The target, a MarR family DNA-binding transcriptional regulator from Enterobacterales, had this sequence: MKNSTEISDEEWLAWRGYRRLAAIITGRIARDISEATGLSGPDFMILMELSNNPHAGLLQRELQEYIEWDKSRLSHQLSRMSSRGLVHRNRNSPSGISVSITDEGRLLLDKARPVHAASVRRNFLDLLTPEDLPELIAINERLRQFGSHIIK

The starting design, a 91-residue minibinder, had this one: GPTAEENAELDAHMLADLREIVELVNVDGLTPDEARGPVEAIFFQFFGAPDQEAVNRIVAVLRKYAGDPRAVPEASRQAGEILLAYARRQR

Folding the sequences together gives this model.
């Protein structure tokens, strides 16, 4: 009879490894970006998403869904970014608060992009074997499809 | 400026992020030195830049309790006090 809560040693190793490596790699990438540009990890993520919508920007609630933060956490982050001249918040939008990237935000994002790419290569991609890449893509696809069926 | 309620909500978010780091160090094998980046990321997110003295003090707490799953509450409490004290000075 199967014990639904029992996790094997090998399964624990995989889970802890995933959590540990995610933290290490994310931290190294964030450090490389911040040293080159002064942007935090969240600064970079938000600017990237806003740049994909250069014309109108995004509603703040759309950013919440993207970054998976609650309203107060995102509002604090956007306030800090606005005070640094990276984004503009427009409260007069009929659909709610809209957020757009500024010219200064775009200049810093453009500086950060090659730093990010080089860091991802050095700290993650260079460590993979050729066989690892398709396996990782397959795992990511399975997990994304599973998340889509369990949308809360 | 932010209200007392808004500050309390932000404090709760900071402490939750910090507790996640403590769990990584005490339970999941992240070293205290490897945790420096994640700790700095909290500072970047909530204050715009790390304060290295506060970061060093938090990492020292992580070092004191590293690898002991039962110490997660006490490590979180001590590291949290450092973080909250810094947050209050910024207000």
């Amino acid at each position: 009879m199967k014990n639904s809560t029992e996790i094997s040693d090998e399964e624990w190793l995989a889970w802890r490894g995933y959590r540990r490596l995610a933290a290490i790699i994310t931290g190294r990438i964030a450090r490389d970006i911040s040293e080159a540009t002064g942007l935090s990890g969240p600064d970079f993520m938000i600017l990237m998403e806003l740049s994909n919508n250069p014309h109108a920007g995004l509603l703040q609630r759309e950013l919440q869904e993207y970054i998976e933060w609650d309203k107060s956490r995102l509002s604090h982050q956007l306030s800090r970014m606005s005070s640094r001249g990276l984004v503009h918040r427009n409260r007069n939008s009929p659909s709610g608060i809209s957020v757009s990237i500024t010219d200064e935000g775009r200049l810093l994002l453009d500086k950060a992009r090659p730093v990010h790419a080089a860091s991802v290569r050095r700290n993650f991609l260079d460590l993979l074997t050729p066989e690892d890449l398709p396996e990782l893509i397959a795992i990511n696809e399975r997990l994304r499809q599973f998340g889509s069926h369990i949308i809360k | 400026g932010p209200t007392a309620e808004e500050n309390a909500e932000l404090d709760a978010h900071m402490l939750a992020d910090l507790r996640e780091i403590v769990e990584l160090v005490n339970v999941d094998g992240l070293t205290p030195d490897e945790a420096r980046g994640p700790v700095e990321a909290i500072f970047f997110q909530f204050f715009g830049a790390p304060d290295q003295e506060a970061v060093n003090r938090i990492v020292a707490v992580l070092r004191k309790y590293a690898g002991d799953p039962r110490a997660v509450p006490e490590a979180s409490r001590q590291a949290g006090e450092i973080l909250l004290a810094y947050a209050r000075r910024q207000r």

The site was mostly helical and rich in arginine. One target helix ran through Arg16, Arg19, Arg20, Arg28 and Arg31 to Ser34, with a small nonpolar patch at Ala23, Ile24 and Gly27. Another presented Ser72, Arg73, His76, Gln77 and Arg80, while Pro42 and the loop residues Ser40, Trp69 and Asp70 added to the surface.

The binder's first helix paired Asp17 with target Arg73, Glu20 with Arg19, and Asp28 with Arg16 and Arg19. The loop that followed laid Leu30 on the nonpolar patch, and the second helix contributed Glu34, Phe44, Gln45 and Phe47. Every structure and binding outcome here came from computation, not from experiment.

## Variant 1: H13N

H13N was predicted to be harmless, with no clear benefit, so the parent stayed. In the binder's first helix, His13 had hydrogen-bonded to target Asp70 and Ser72 and rested against Arg73. Asparagine kept the Asp70 and Arg73 contacts but lost Ser72, while the backbone of binder Phe46 gained a hydrogen bond to target His76. The bond to Ser72 appeared dispensable, or at least easily offset.

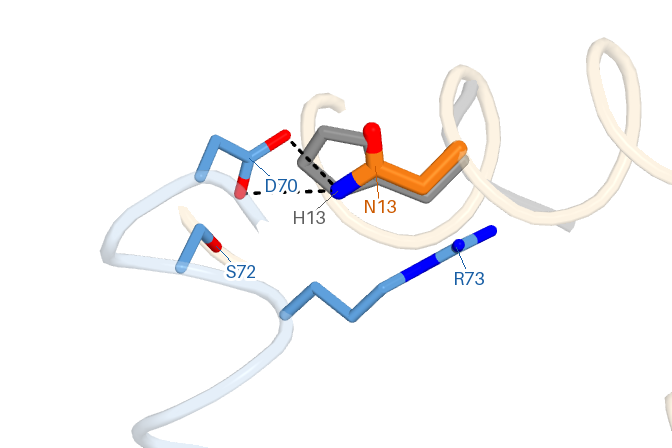
H13N, with the old side chain in gray, the new one in orange, and target Asp70, Ser72 and Arg73 in blue. These views use one predicted model apiece and draw its polar contacts as dashes; a bond that most other predictions lack is treated as absent in the text.

## Variant 2: E34W

With E34W, computed binding went down sharply. Binder Glu34 had formed a salt bridge with target Arg20 and leaned on Ile24. With tryptophan there, the binder could not be placed reliably, leaving open whether lost charge or added bulk was to blame.

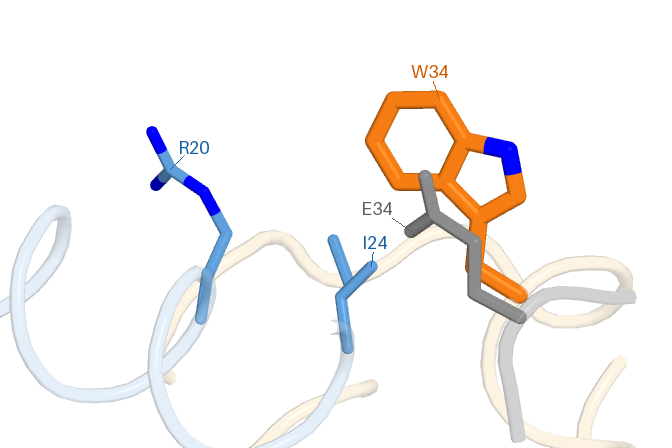
E34W beside target Arg20 and Ile24.

## Variant 3: L24P

L24P was predicted to impair binding severely. Binder Leu24 had lain against target Arg19, and the variant gave no trustworthy model of the complex. Proline lacks the amide hydrogen that a helix needs, so it may have distorted the first helix as well as removing a contact.

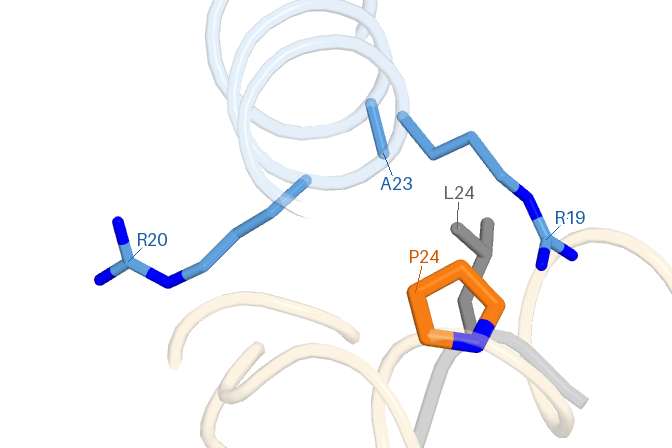
L24P with target Arg19, Arg20 and Ala23.

## Variant 4: V27Q, L30F and F46Y

Combining V27Q, L30F and F46Y gave a far poorer predicted binder. Binder Val27 had only grazed target Arg16, as Phe46 had Arg73 and His76, whereas Leu30 had nestled against Arg20, Ala23 and Ile24. A rigid ring might fit that patch badly, but the binding mode became uncertain and no single mutation could be blamed.

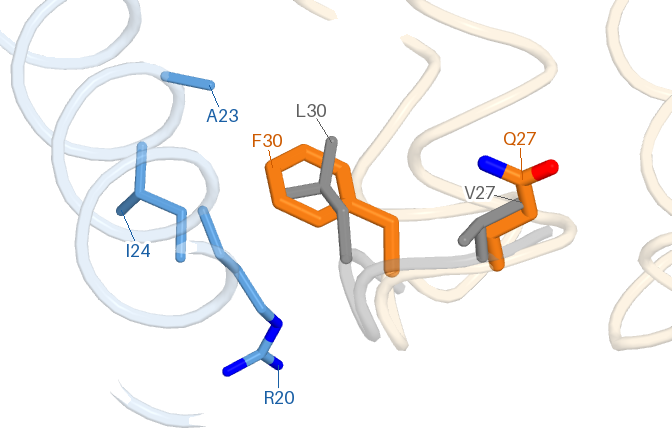
L30F and V27Q, shown with target Arg20, Ala23 and Ile24.

## Variant 5: V27A, E34R and F46I

The variant carrying V27A, E34R and F46I was predicted to bind much worse, and had no dependable docked structure. Binder Val27 and Phe46 had been peripheral, but E34R put a positive charge where an acid had paired with target Arg20. Repulsion was a plausible cause, although it was not tested alone.

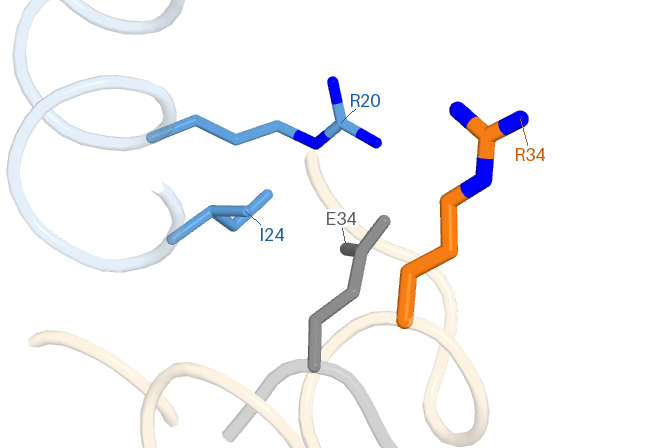
E34R near target Arg20 and Ile24.

## Variant 6: Q45F

Q45F was predicted to be harmful. Binder Gln45 had touched target Trp69 and hydrogen-bonded to Arg73. Phenylalanine spread across target Pro42, Trp69, Arg73, His76 and Gln77 and added a backbone hydrogen bond to His76, but gave up the bond to Arg73. Broader packing apparently did not compensate for losing a polar side chain in largely polar surroundings.

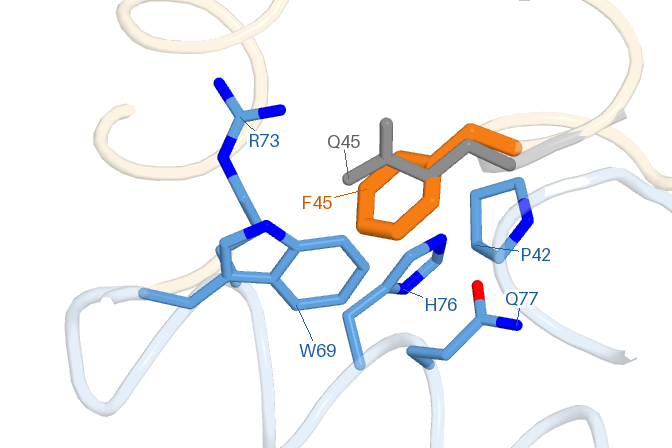
Q45F among target Pro42, Trp69, Arg73, His76 and Gln77.

## Variant 7: E9D, D17N and D28A

Together, E9D, D17N and D28A sent computed binding far down. In the parent's first helix, Glu9 had touched target Ser72, Asp17 had paired with Arg73, and Asp28 with Arg16 and Arg19. The variant shortened the first acid and neutralized the others, and its position on the target was unresolved. Lost charge complementarity was a likely reason, though each mutation's share was unknown.

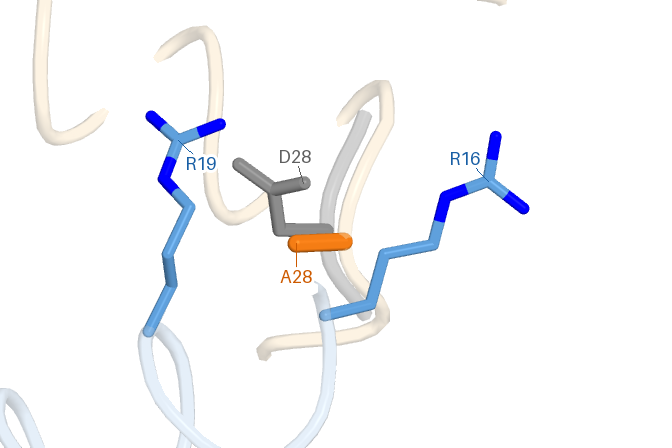
D28A with target Arg16 and Arg19.

## Variant 8: E34A

E34A was predicted to impair binding greatly. Alanine lost the salt bridge to target Arg20 and scarcely reached Ile24. The binder's loop also let go, Gly29 losing its backbone hydrogen bond to target Arg20 and Leu30 its contact with Ala23. Since a small residue fared badly just as a large one had, the missing glutamate seemed a better explanation than crowding.

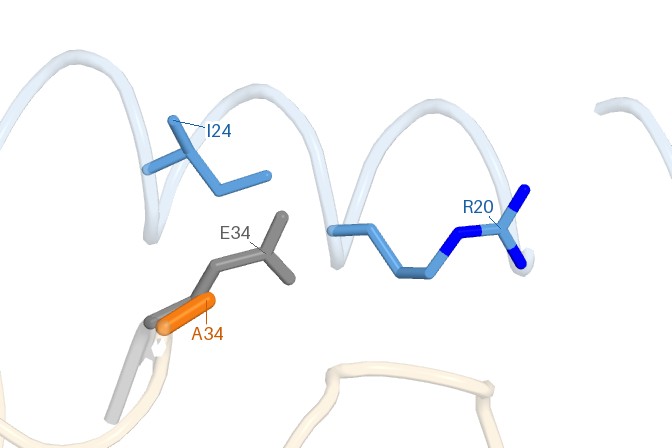
E34A alongside target Arg20 and Ile24.

## Variant 9: D17E

D17E made a poorer predicted binder. The longer acid still paired with target Arg73, and binder Gln45 gained a backbone hydrogen bond to Arg80. However, binder His13 lost its bond to target Ser72, Leu30 left Ala23, and Gln45 left Trp69. Accommodating the extra methylene may have shifted the binder on the site.

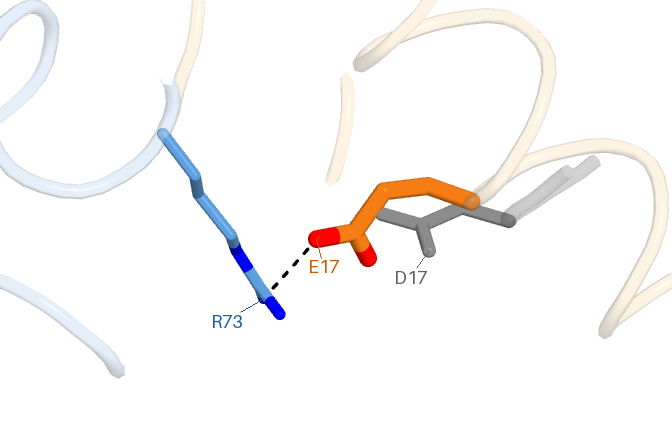
D17E and target Arg73.

## Variant 10: G37D

G37D was predicted to improve binding, and this variant became the parent. Gly37, in the binder's second helix, had hardly met target Arg31. Aspartate formed a salt bridge with it and packed against Gly27, Arg28 and Arg31, an arrangement that probably suited this basic stretch. Aspartate is also generally more comfortable in a helix than glycine.

Elsewhere, binder Glu6 and Glu9 picked up target His76, while binder His13, Leu30 and Gln45 lost their respective contacts with Asp70, Ala23 and Trp69. The Ala23 and Trp69 losses had also accompanied D17E, so they were unlikely to explain that result by themselves.

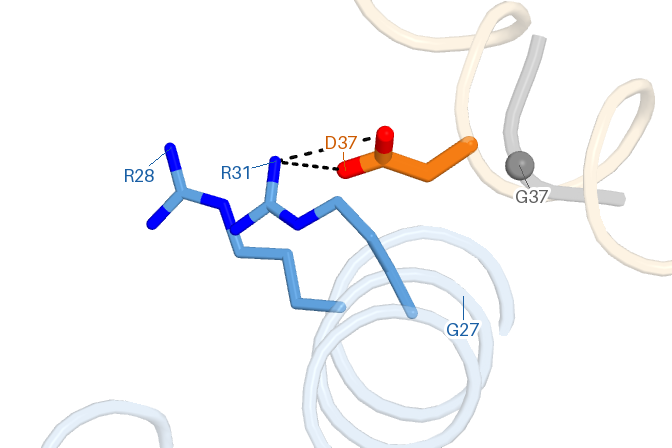
G37D with target Gly27, Arg28 and Arg31.

## Variant 11: E9R, D28L and A41P

Adding E9R, D28L and A41P was predicted to be very harmful. Binder Arg9 still touched target His76 but lacked the glutamate's hydrogen bonds to Ser72 and His76. Binder Leu28 stayed against target Arg19 without the salt bridge and lost Arg16. Where binder Ala41 had merely brushed target Ala30, proline packed against Gly27 and Ala30, and binder Asp37 gained Ile24 and a salt bridge to Arg28. The lost acids, a proline within the second helix, or both may have outweighed those gains.

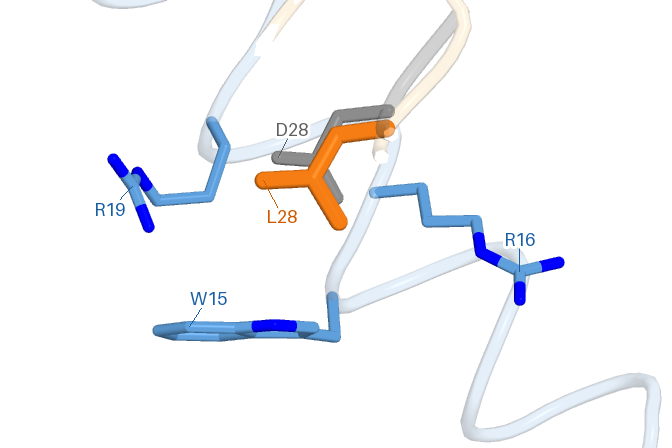
D28L near target Trp15, Arg16 and Arg19.

## Variant 12: H13F

With H13F, computed binding went up, and the mutation joined G37D in the parent. Binder His13 had hydrogen-bonded to target Ser72 and rested on Arg73. Phenylalanine gave up that bond and lay across Ser72, Arg73 and His76, while binder Gln45 gained contact with target Ser40. Taken with the neutral H13N, this suggested that the position had more to gain from packing than from bonding to Ser72.

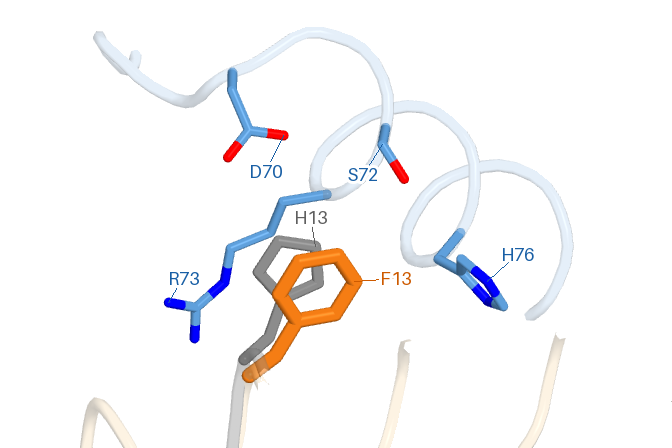
H13F among target Asp70, Ser72, Arg73 and His76.

## Variant 13: L10D, P38N and F44R

The variant with L10D, P38N and F44R was predicted to bind better, and all three were carried forward. Binder Leu10 had simply touched target His76; aspartate kept that contact, hydrogen-bonded to it and formed a salt bridge with Arg80. In the second helix, Pro38 had sat on target Gly27, whereas asparagine bonded to the backbone of Ala23. Binder Arg44 retained the phenylalanine's contact with target Ser34, added a hydrogen bond to it and lay against Arg31.

Binder Phe13 also traded target His76 for Asp70, Phe46 reached Arg80, and Gln45 left Ser40. Exchanging nonpolar residues for polar ones with partners probably suited this surface, but the credit belonged to the set.

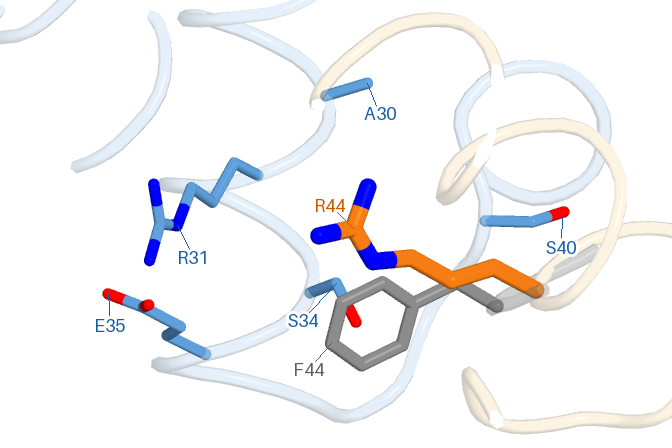
F44R with target Ala30, Arg31, Ser34, Glu35 and Ser40.

## Variant 14: D10Q, L24W and N38I

D10Q, L24W and N38I produced a much poorer predicted binder. Binder Gln10 lost the aspartate's bonds and only skimmed target His76 and Arg80. Binder Ile38 touched target Ala23 but no longer bonded to its backbone, and Trp24 met Arg19 and Ala23 as leucine had. Binder Glu9 also lost target His76, and Asp28 its packing against Arg19. The missing polar interactions offered an explanation, though the tryptophan's bulk could have contributed.

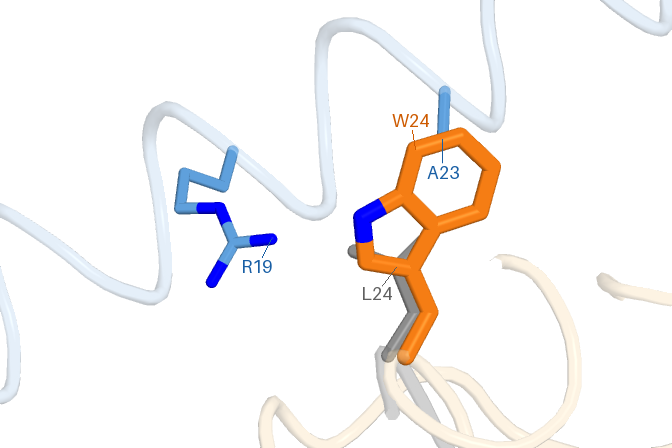
L24W beside target Arg19 and Ala23.

## Variant 15: F13K, D28I and Q45N

F13K, D28I and Q45N together were predicted to impair binding heavily. Binder Lys13 stayed on target Ser72 and Arg73 and hydrogen-bonded to Ser72, but lost Asp70. Binder Ile28 contacted target Arg16, Arg19 and Arg20 with no salt bridge, and Leu30 came off Arg20. Binder Asn45 kept the glutamine's contacts with target Pro42 and Gln77 and bonded to Ser40, but lost the backbone bond to Arg80. Removing an acid and adding a base may have been costly on so positive a surface, although the effects could not be separated.

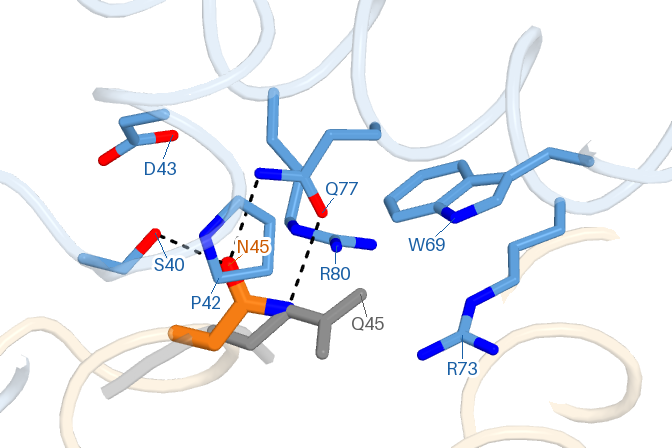
Q45N with target Ser40, Pro42, Asp43, Trp69, Arg73, Gln77 and Arg80.

## The final design

Variant 13 was the best overall, carrying L10D, H13F, G37D, P38N and F44R. It was predicted to bind far better than the starting design, and its interface was modelled with confidence.

Its sequence was: GPTAEENAEDDAFMLADLREIVELVNVDGLTPDEARDNVEAIFRQFFGAPDQEAVNRIVAVLRKYAGDPRAVPEASRQAGEILLAYARRQR

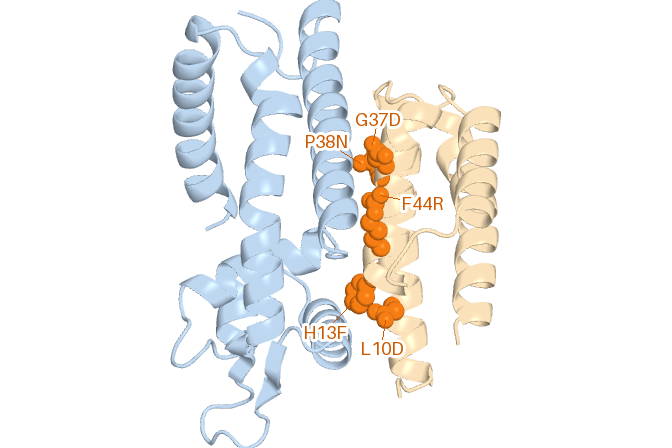
The final complex, with the target in pale blue, the binder in pale orange, and side chains that differ from the start as orange spheres.

## What the predictions favored

Above all, the predictions favored binder acids placed against target arginines: Asp10 with Arg80, Asp17 with Arg73, Asp28 with Arg19, Glu34 with Arg20, and Asp37 with Arg31. Single mutations supported Glu34 and Asp37, and favored the shorter acid at position 17. The case for Asp10 and Asp28, and for Glu9 bonded to target His76, rested on combined changes.

Between these charges, the models preferred phenylalanine at binder position 13, against target Ser72 and Arg73, and glutamine at 45, bonded to Gln77. The best design also kept Leu24 and Leu30 around target Ala23. Its polar Asn38 and Arg44, bonded to the target's Ala23 backbone and Ser34, were favored only as part of a set.

The predictions argued against replacing binder Glu34, lengthening Asp17, or putting proline at 24 or phenylalanine at 45. Every variant that replaced Asp28 with a nonpolar residue also fared badly, though always alongside other mutations. Extra contact alone did not reliably raise computed binding when it came at the cost of a well-placed charged or polar group.